The surface covered by the binder on DNA-directed RNA polymerase subunit Rpo11 ran mainly along two helices and extended onto neighbouring strands, mixing nonpolar side chains with charged ones. The binder, a 67-residue miniprotein, laid its own two helices against it.

Target sequence: MELKVLEKGKDFIKIEVKGESISFINLIKEELWNDENVSEAAWIKEHPYMAEPKLFVKMKGKAKPEVAIERAIKRISVKLKELEGEFKRALKD

Starting design: NALAEIIATSRSARNDVIRLKAERELSGGEMAEQISKQEESYNEVREILSGLEELLKFIQAGAAHHQ

Predicted complex (target, then binder):
């Protein structure tokens, strides 16, 4: 995975996410919409074959878009780590 | 919702293995196939977690430099 900030303003950020699927980015985008401080969350791919997918996040209030992304990642990670624990128990049996 | 779908699919695969073990009527081939499906779901979850960790570190490093 290669990551680059393409654009950043007072209330938004756009990140290029090279080497990951749109499905991965969509997971984060959907969780960002659960944050009441987020006004816009989108994945962007300008060309279906040639462009790298990008994550765009815009905030309503004073919170930085980086904080919203961090919180979304942590919420997803908690649920998936719980699920990983369920798998580990099942595999031992 | 994409996260809910991943969780539901993964739990369904786990529950299928548990149910089939409890029934004790499986051929070895049927049990192996269900275990393989469960392992595929597990590997997908681990790959997602790895990608989330990389993105989190990138965001945290950018926040430290940003003022």
């Amino acid at each position: 995975m290669e990551l680059k900030v393409l654009e950043k303003g007072k209330d938004f950020i756009k990140i290029e996410v090279k080497g990951e699927s749109i499905s991965f980015i969509n997971l984060i985008k959907e969780e960002l919409w659960n944050d009441e401080n987020v006004s816009e969350a989108a994945w962007i791919k300008e060309h279906p074959y040639m462009a790298e997918p990008k994550l765009f996040v815009k905030m309503k209030g004073k919170a930085k878009p980086e904080v919203a992304i961090e919180r979304a990642i942590k919420r997803i990670s908690v649920k998936l780590k719980e699920l990983e624990g369920e798998f580990k128990r099942a595999l031992k049996d | 919702n994409a996260l809910a779908e991943i969780i539901a699919t993964s739990r369904s695969a786990r529950n299928d293995v548990i149910r089939l073990k409890a029934e004790r009527e499986l051929s070895g081939g049927e049990m192996a196939e269900q275990i393989s499906k469960q392992e595929e779901s597990y590997n997908e979850v681990r790959e997602i977690l790895s990608g989330l960790e990389e993105l989190l570190k990138f965001i945290q490093a950018g926040a430290a430099h940003h003022q």

All structures and effects on binding described here were computed, not measured. Each trial made substitutions in the best design so far and was compared with it.

## Trial 1: R46M/L55E

The R46M/L55E variant's affinity was estimated to be far lower than that of the starting design. On the binder's second helix, Leu55 had rested against target Leu3 and Ile73, while Arg46 only grazed target Glu84. The variant could not be placed reliably. Putting a carboxylate among nonpolar side chains was the likelier problem, though the substitutions were not tested separately. Neither was kept.

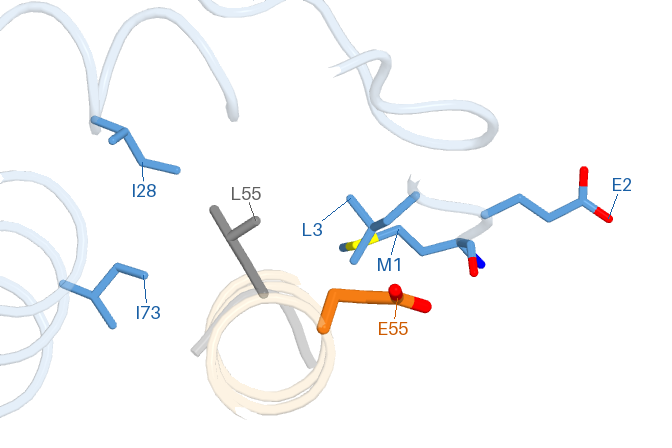
L55E overlaid on the earlier design's pose near target Leu3, Ile28 and Ile73, with the old side chain gray, the new one orange and target residues blue. Dashes in these pictures mark polar contacts in a single prediction; the text goes by what most predictions agree on, which may be fewer bonds.

## Trial 2: G51E/F58E

With G51E/F58E installed, the design was predicted to be a far inferior binder. Binder Phe58 had covered the target's strand residues Leu3, Lys4, Val5 and Ile15, and binder Gly51 lay just within reach of target Met1, Glu20 and Phe24. No dependable pose emerged. Losing the aromatic ring, or adding bulk and charge where glycine had been, could each explain this. Both substitutions were dropped.

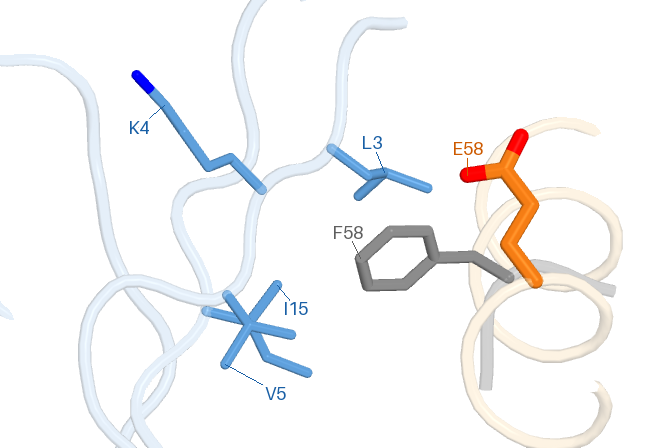
F58E overlaid on the earlier design's pose, beside target Leu3, Lys4, Val5 and Ile15.

## Trial 3: Q38F/H66Q

After Q38F/H66Q, recognition of the target was expected to continue about unaltered. Binder Gln38 had touched target Phe87, and phenylalanine also reached Ala90 and Leu91. Binder position 66 lost its faint contact with target Lys8 and Lys64. The extra nonpolar contact brought no evident net gain, and the starting design stayed.

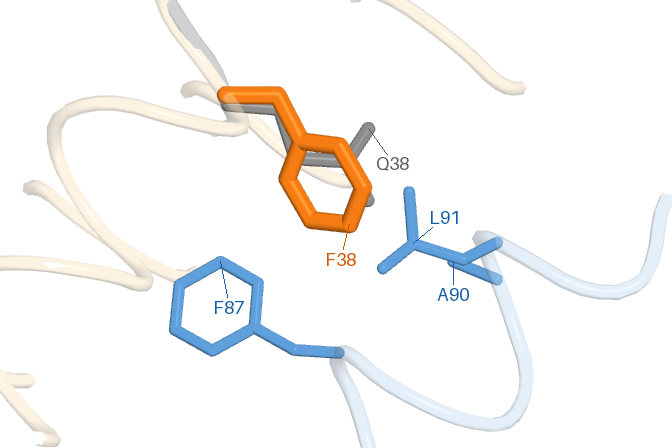
Q38F beside target Phe87, Ala90 and Leu91.

## Trial 4: E39D/F58Y

In mutant E39D/F58Y, predicted binding was essentially preserved. Binder position 39 made no lasting contact in either form. Binder Tyr58 stayed on target Leu3 and Val5, trading contact with Lys4 and Ile15 for a hydrogen bond to the Val5 backbone. Either aromatic ring seemed acceptable there, but the pair was not adopted.

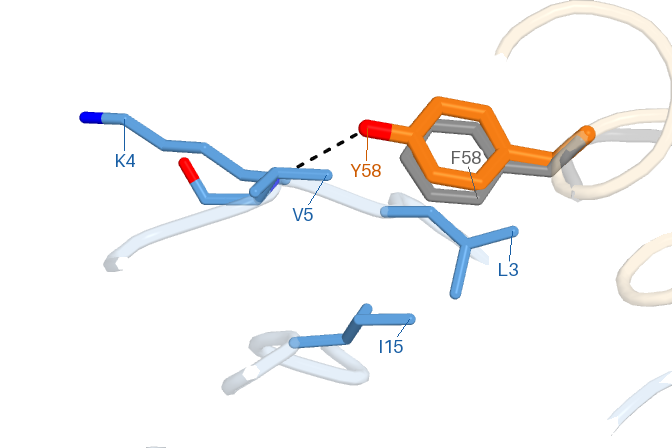
F58Y against target Leu3, Lys4, Val5 and Ile15.

## Trial 5: R11M/L52E

The estimated affinity of R11M/L52E was lower than that of the best design so far. Binder Leu52 had nestled among target Phe24, Ile28, Ile73 and Ile76. Glutamate lost Ile28 and hydrogen-bonded to target Ser77, probably poor compensation for stripping water from a charge. On the binder's first helix, Met11 touched target Leu83 but gave up arginine's salt bridge to Glu86. The variant was discarded.

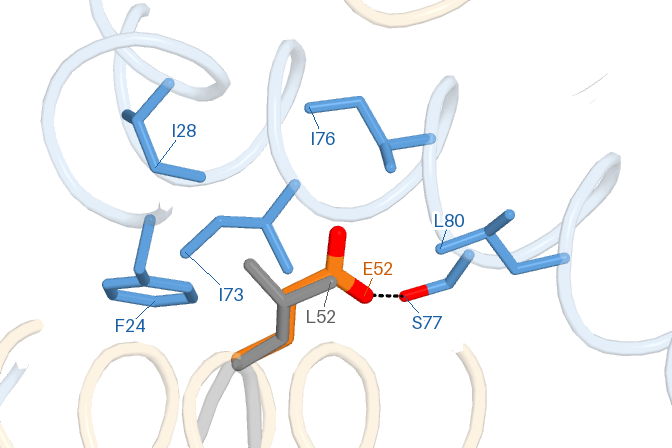
L52E among target Phe24, Ile28, Ile73, Ile76 and Ser77.

## Trial 6: R14M/L52R

Installing R14M/L52R gave a much poorer binder in the prediction. Binder Arg14 had hydrogen-bonded to the backbone of target Glu86 and leaned on Ala90. The variant had no trustworthy pose to inspect, but together with trial 5 it suggested that the nonpolar pocket around binder Leu52 disfavored either charge. Neither substitution was retained.

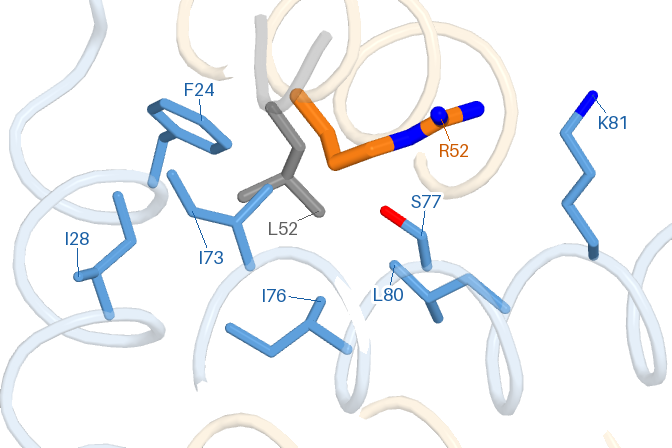
L52R with target Phe24, Ile28, Ile73, Ile76 and Leu80.

## Trial 7: L55M/H66D

With L55M/H66D made, modelled recognition stayed about the same. Binder Met55, flexible and still nonpolar, kept target Leu3 and Ile73 and added Ile28. Binder Asp66 formed a salt bridge with target Lys8 but also approached target Glu66, so attraction and repulsion may have cancelled. The starting design remained in place.

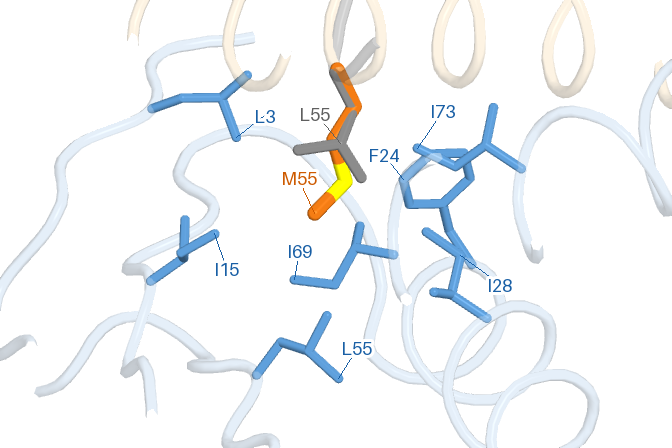
L55M near target Leu3, Ile28 and Ile73.

## Trial 8: L55A/I59V

Mutant L55A/I59V roughly maintained computed binding. Binder Ala55 only brushed target Met1, Leu3 and Ile73, while Val59 kept target Ile69 and exchanged Glu66 for Glu70. Since a smaller side chain at 55 was tolerated here, lost leucine packing alone seemed unlikely to explain trial 1. The pair was not carried forward.

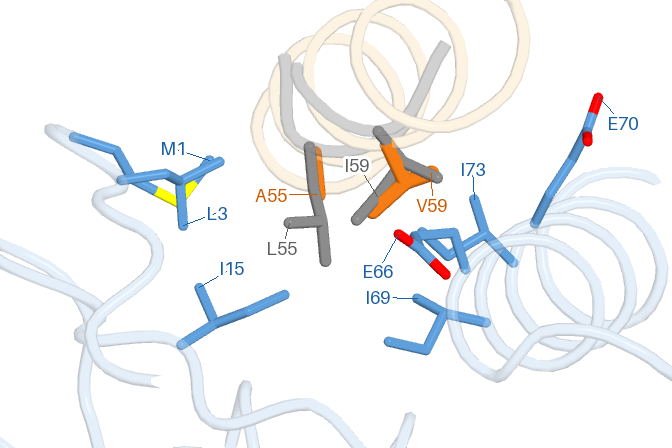
L55A and I59V with target Leu3, Ile69, Glu70 and Ile73.

## Trial 9: Y42R/E54H

The Y42R/E54H variant's affinity was estimated to be close to that of the best design so far. Binder Tyr42 had lain against target Glu84, Phe87 and Leu91. Arginine kept Phe87 and formed a salt bridge with Glu84, perhaps offsetting the lost ring. Binder His54 touched target Met1 as glutamate had. Neither was kept.

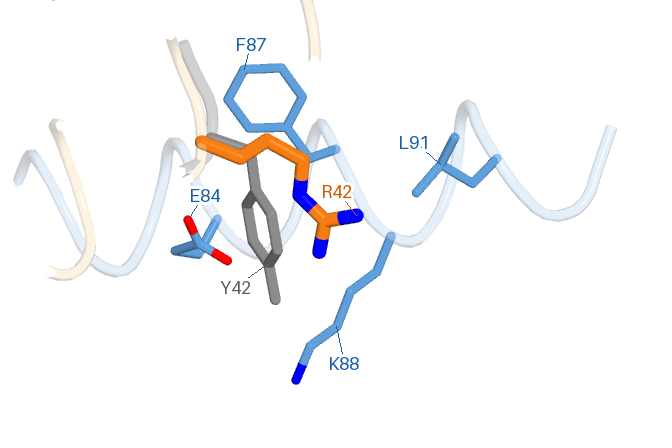
Y42R beside target Glu84, Phe87, Lys88 and Leu91.

## Trial 10: S10D/R11K

Carrying S10D/R11K, the design was predicted to be an inferior binder. Binder Ser10 had contacted target Leu83 and Phe87, whereas aspartate reached only Leu83. Binder Lys11 also touched Leu83 but, despite its positive charge, did not reproduce arginine's salt bridge to target Glu86. Either loss could have mattered, and both substitutions were rejected.

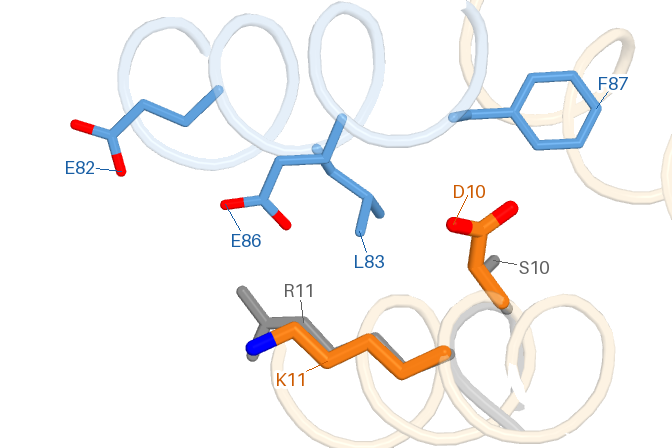
S10D and R11K facing target Glu82, Leu83, Glu86 and Phe87.

## Trial 11: L3P/I59M

Following L3P/I59M, recognition was expected to deteriorate. Binder Leu3 had bridged target Leu27, Ile76 and Leu80, but proline, which also lacks a backbone amide hydrogen, met only Ser23 and Leu27. Binder Met59 added target Ile15 and Glu70, yet hydrogen bonds from binder Ala2 to target Glu30 and from binder Gln60 to target Glu70 disappeared. The first helix may have been less well anchored. The pair was dropped.

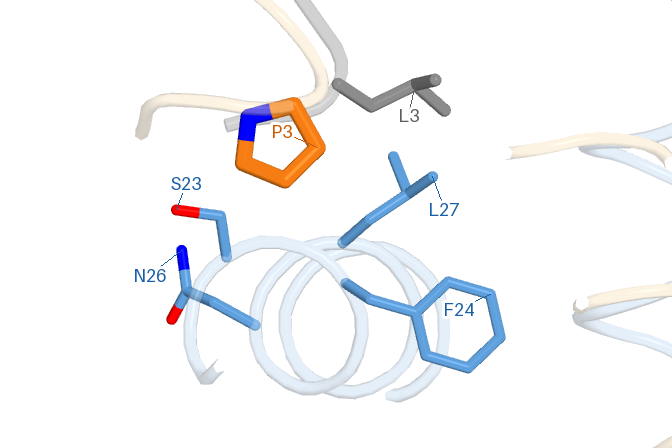
L3P, with the old binder overlaid on the new pose, near target Ser23, Phe24, Asn26 and Leu27.

## Trial 12: S10M/Y42F

In mutant S10M/Y42F, predicted binding was enhanced. Binder Met10 met target Leu83 and Phe87 as serine had, but its longer, nonpolar side chain plausibly suited them better. Binder Phe42 kept target Glu84 and Phe87 and exchanged Leu91 for Lys88. Binder Lys21 also gained hydrogen bonds to the backbone of target Ala90 and Leu91. Credit could not be divided, and both substitutions were carried forward.

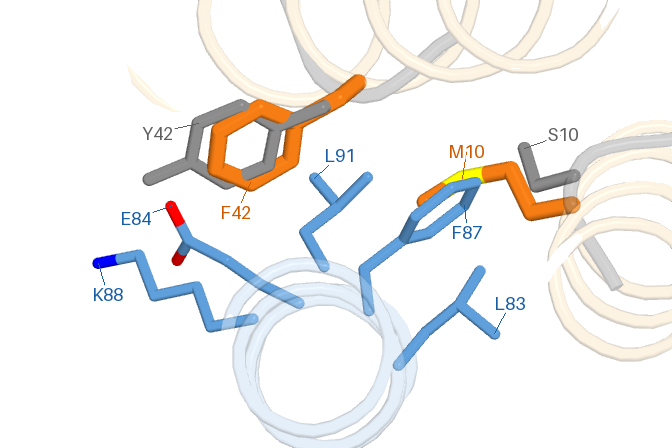
S10M and Y42F around target Leu83, Glu84, Phe87, Lys88 and Leu91.

## Trial 13: L55F/L56A

The estimated affinity of L55F/L56A was higher than that of the trial 12 design. Where binder Leu55 had reached target Leu3 and Ile73, phenylalanine also met Ile15, Val17, Phe24, Ile28 and Ile69, apparently filling a hydrophobic cavity between strands and helices. Binder Ala56 kept target Ile73 and released Glu70, with its own effect unresolved. Both joined the best design so far.

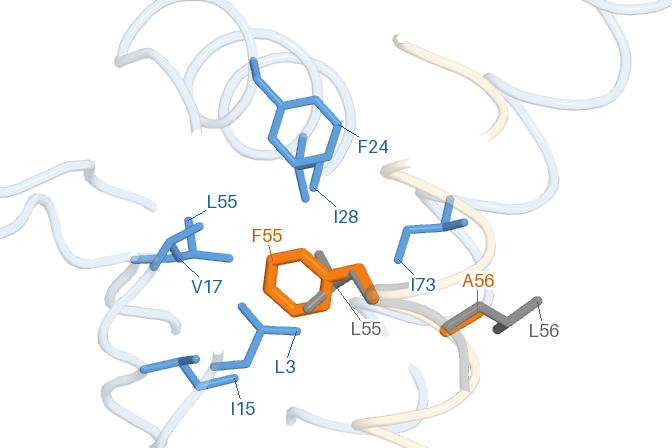
L55F and L56A with target Leu3, Ile15, Val17, Phe24, Ile28 and Ile73.

## Trial 14: A2L/F55L

With A2L/F55L installed, the binder was modelled as weaker. Binder Leu2 kept the backbone hydrogen bond to target Glu30 and added packing against Ser23, Asn26 and Leu27. Binder Leu55, however, retreated to target Leu3 and Ile73. Because binder Ala56 was still present, this supported a role for the ring, although A2L clouded the comparison. The trial 13 design stood.

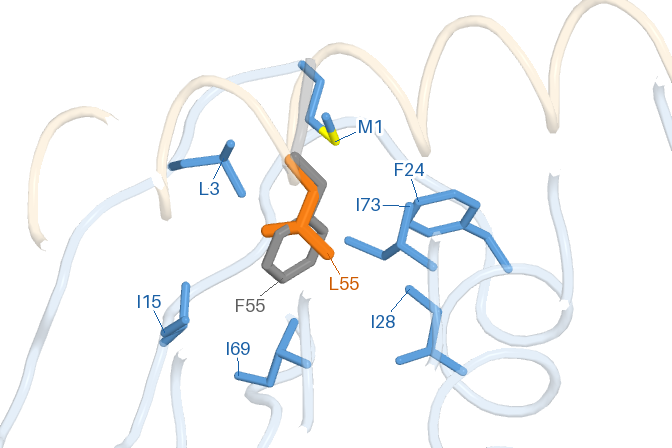
F55L among target Leu3, Ile15, Phe24, Ile28, Ile69 and Ile73.

## Trial 15: M10K/Q67H

Once M10K/Q67H was made, computed recognition worsened. Binder Lys10 held target Leu83 but lost Phe87, and binder Val17 slipped off target Phe87 and Ala90. The binder's terminal residue 67 had no stable contact before or after, so placing a charge on that nonpolar patch was the likelier cause. Neither substitution was kept.

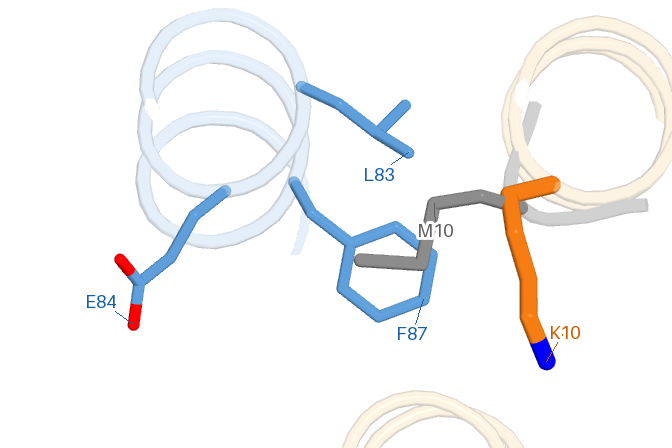
M10K beside target Leu83, Glu84 and Phe87.

## Trial 16: A2D/Q38R

Mutant A2D/Q38R showed enhanced predicted binding. Binder Asp2 retained the backbone hydrogen bond to target Glu30, packed against that residue despite their like charges, and added a hydrogen bond to target Asn26. Binder Arg38 merely skimmed target Phe87, as glutamine had in the preceding design, while binder Ala13 gained contact with that ring. The new hydrogen bond may have helped, but the contacts did not settle the cause. Both substitutions were carried forward.

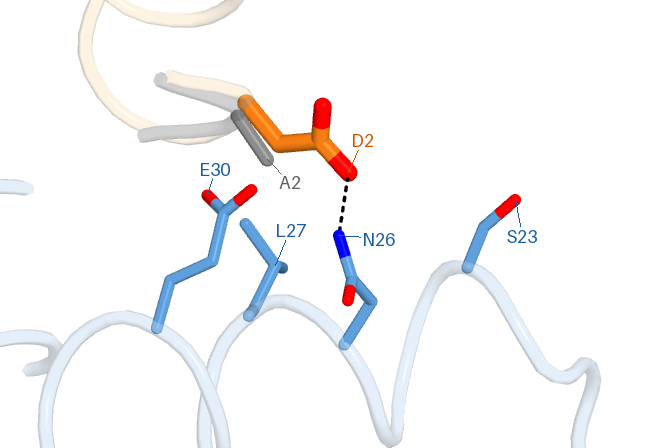
A2D near target Ser23, Asn26, Leu27 and Glu30.

## Trial 17: M10K/I48V

The M10K/I48V variant's affinity was estimated to be lower than that of the trial 16 design. Binder Val48 preserved isoleucine's contacts with target Leu27 and Leu80. Binder Lys10 again lost target Phe87, and binder Ala13 and Val17 left that ring too. A repeated decline with a different partner pointed toward M10K. The variant was set aside.

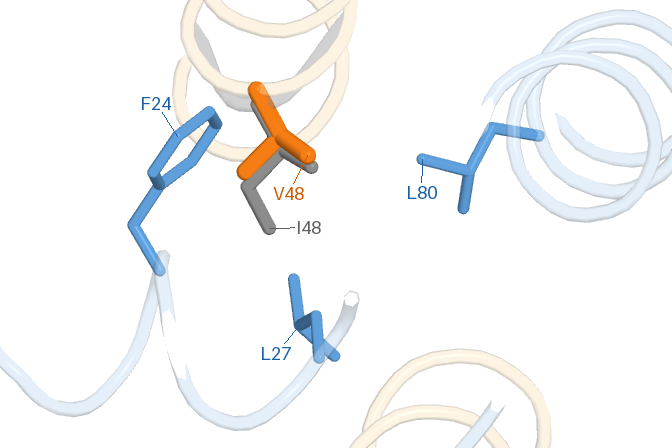
I48V against target Phe24, Leu27 and Leu80.

## Trial 18: R38W/I59R

With R38W/I59R installed, the design was predicted to be a far weaker binder. Binder Ile59 had rested on target Glu66 and Ile69, whereas Arg38 hardly engaged the target. No reliable pose was found. Arginine may have fitted poorly against target Ile69, though the bulky tryptophan could also have interfered. Neither was adopted.

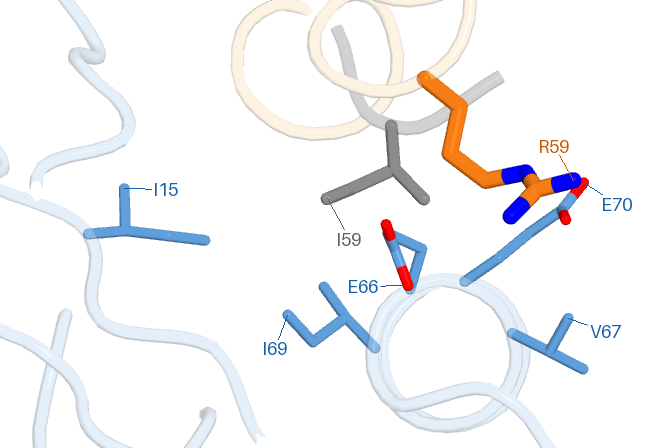
I59R with target Ile15, Glu66, Val67, Ile69 and Glu70.

## What the predictions favored

The best design overall came from trial 16. It carried A2D/S10M/Q38R/Y42F/L55F/L56A, had a confidently modelled interface, and was predicted to bind far better than the start.

Final design: NDLAEIIATMRSARNDVIRLKAERELSGGEMAEQISKREESFNEVREILSGLEEFAKFIQAGAAHHQ

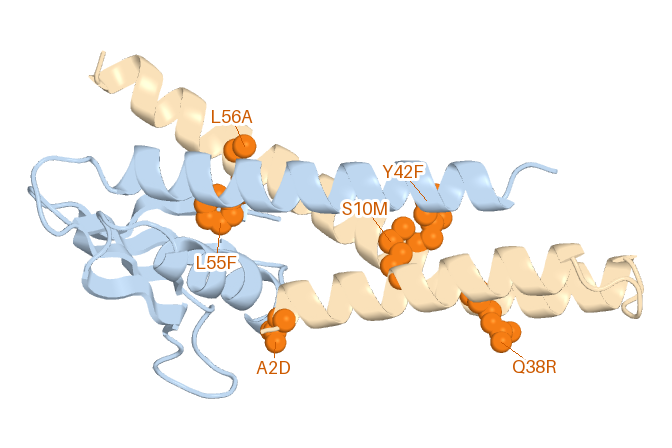
The final complex, with the target pale blue, the binder pale orange and side chains that differ from the start as orange spheres.

The predictions favored a long nonpolar face on the binder. On its second helix, this meant leucine at 52, phenylalanine in the cavity at 55, an aromatic ring at 58 and a nonpolar side chain such as isoleucine or valine at 59, supported by Ile48 and Leu49. On its first helix, Leu3 lay against target Ile76 and Leu80, and Met10 covered target Leu83 and Phe87, with binder Phe42 meeting Phe87 from the other helix.

Polar contacts flanked this face: binder Asp2 with target Asn26, binder Arg11 with target Glu86, and binder Lys21 with the target's C-terminal end. Binder positions 54 and 66 appeared permissive. Because substitutions came in pairs, each preference remained an inference, but the predictions argued against charge at binder positions 10, 52, 55, 58 and 59, proline at 3, and giving up the Arg11 salt bridge.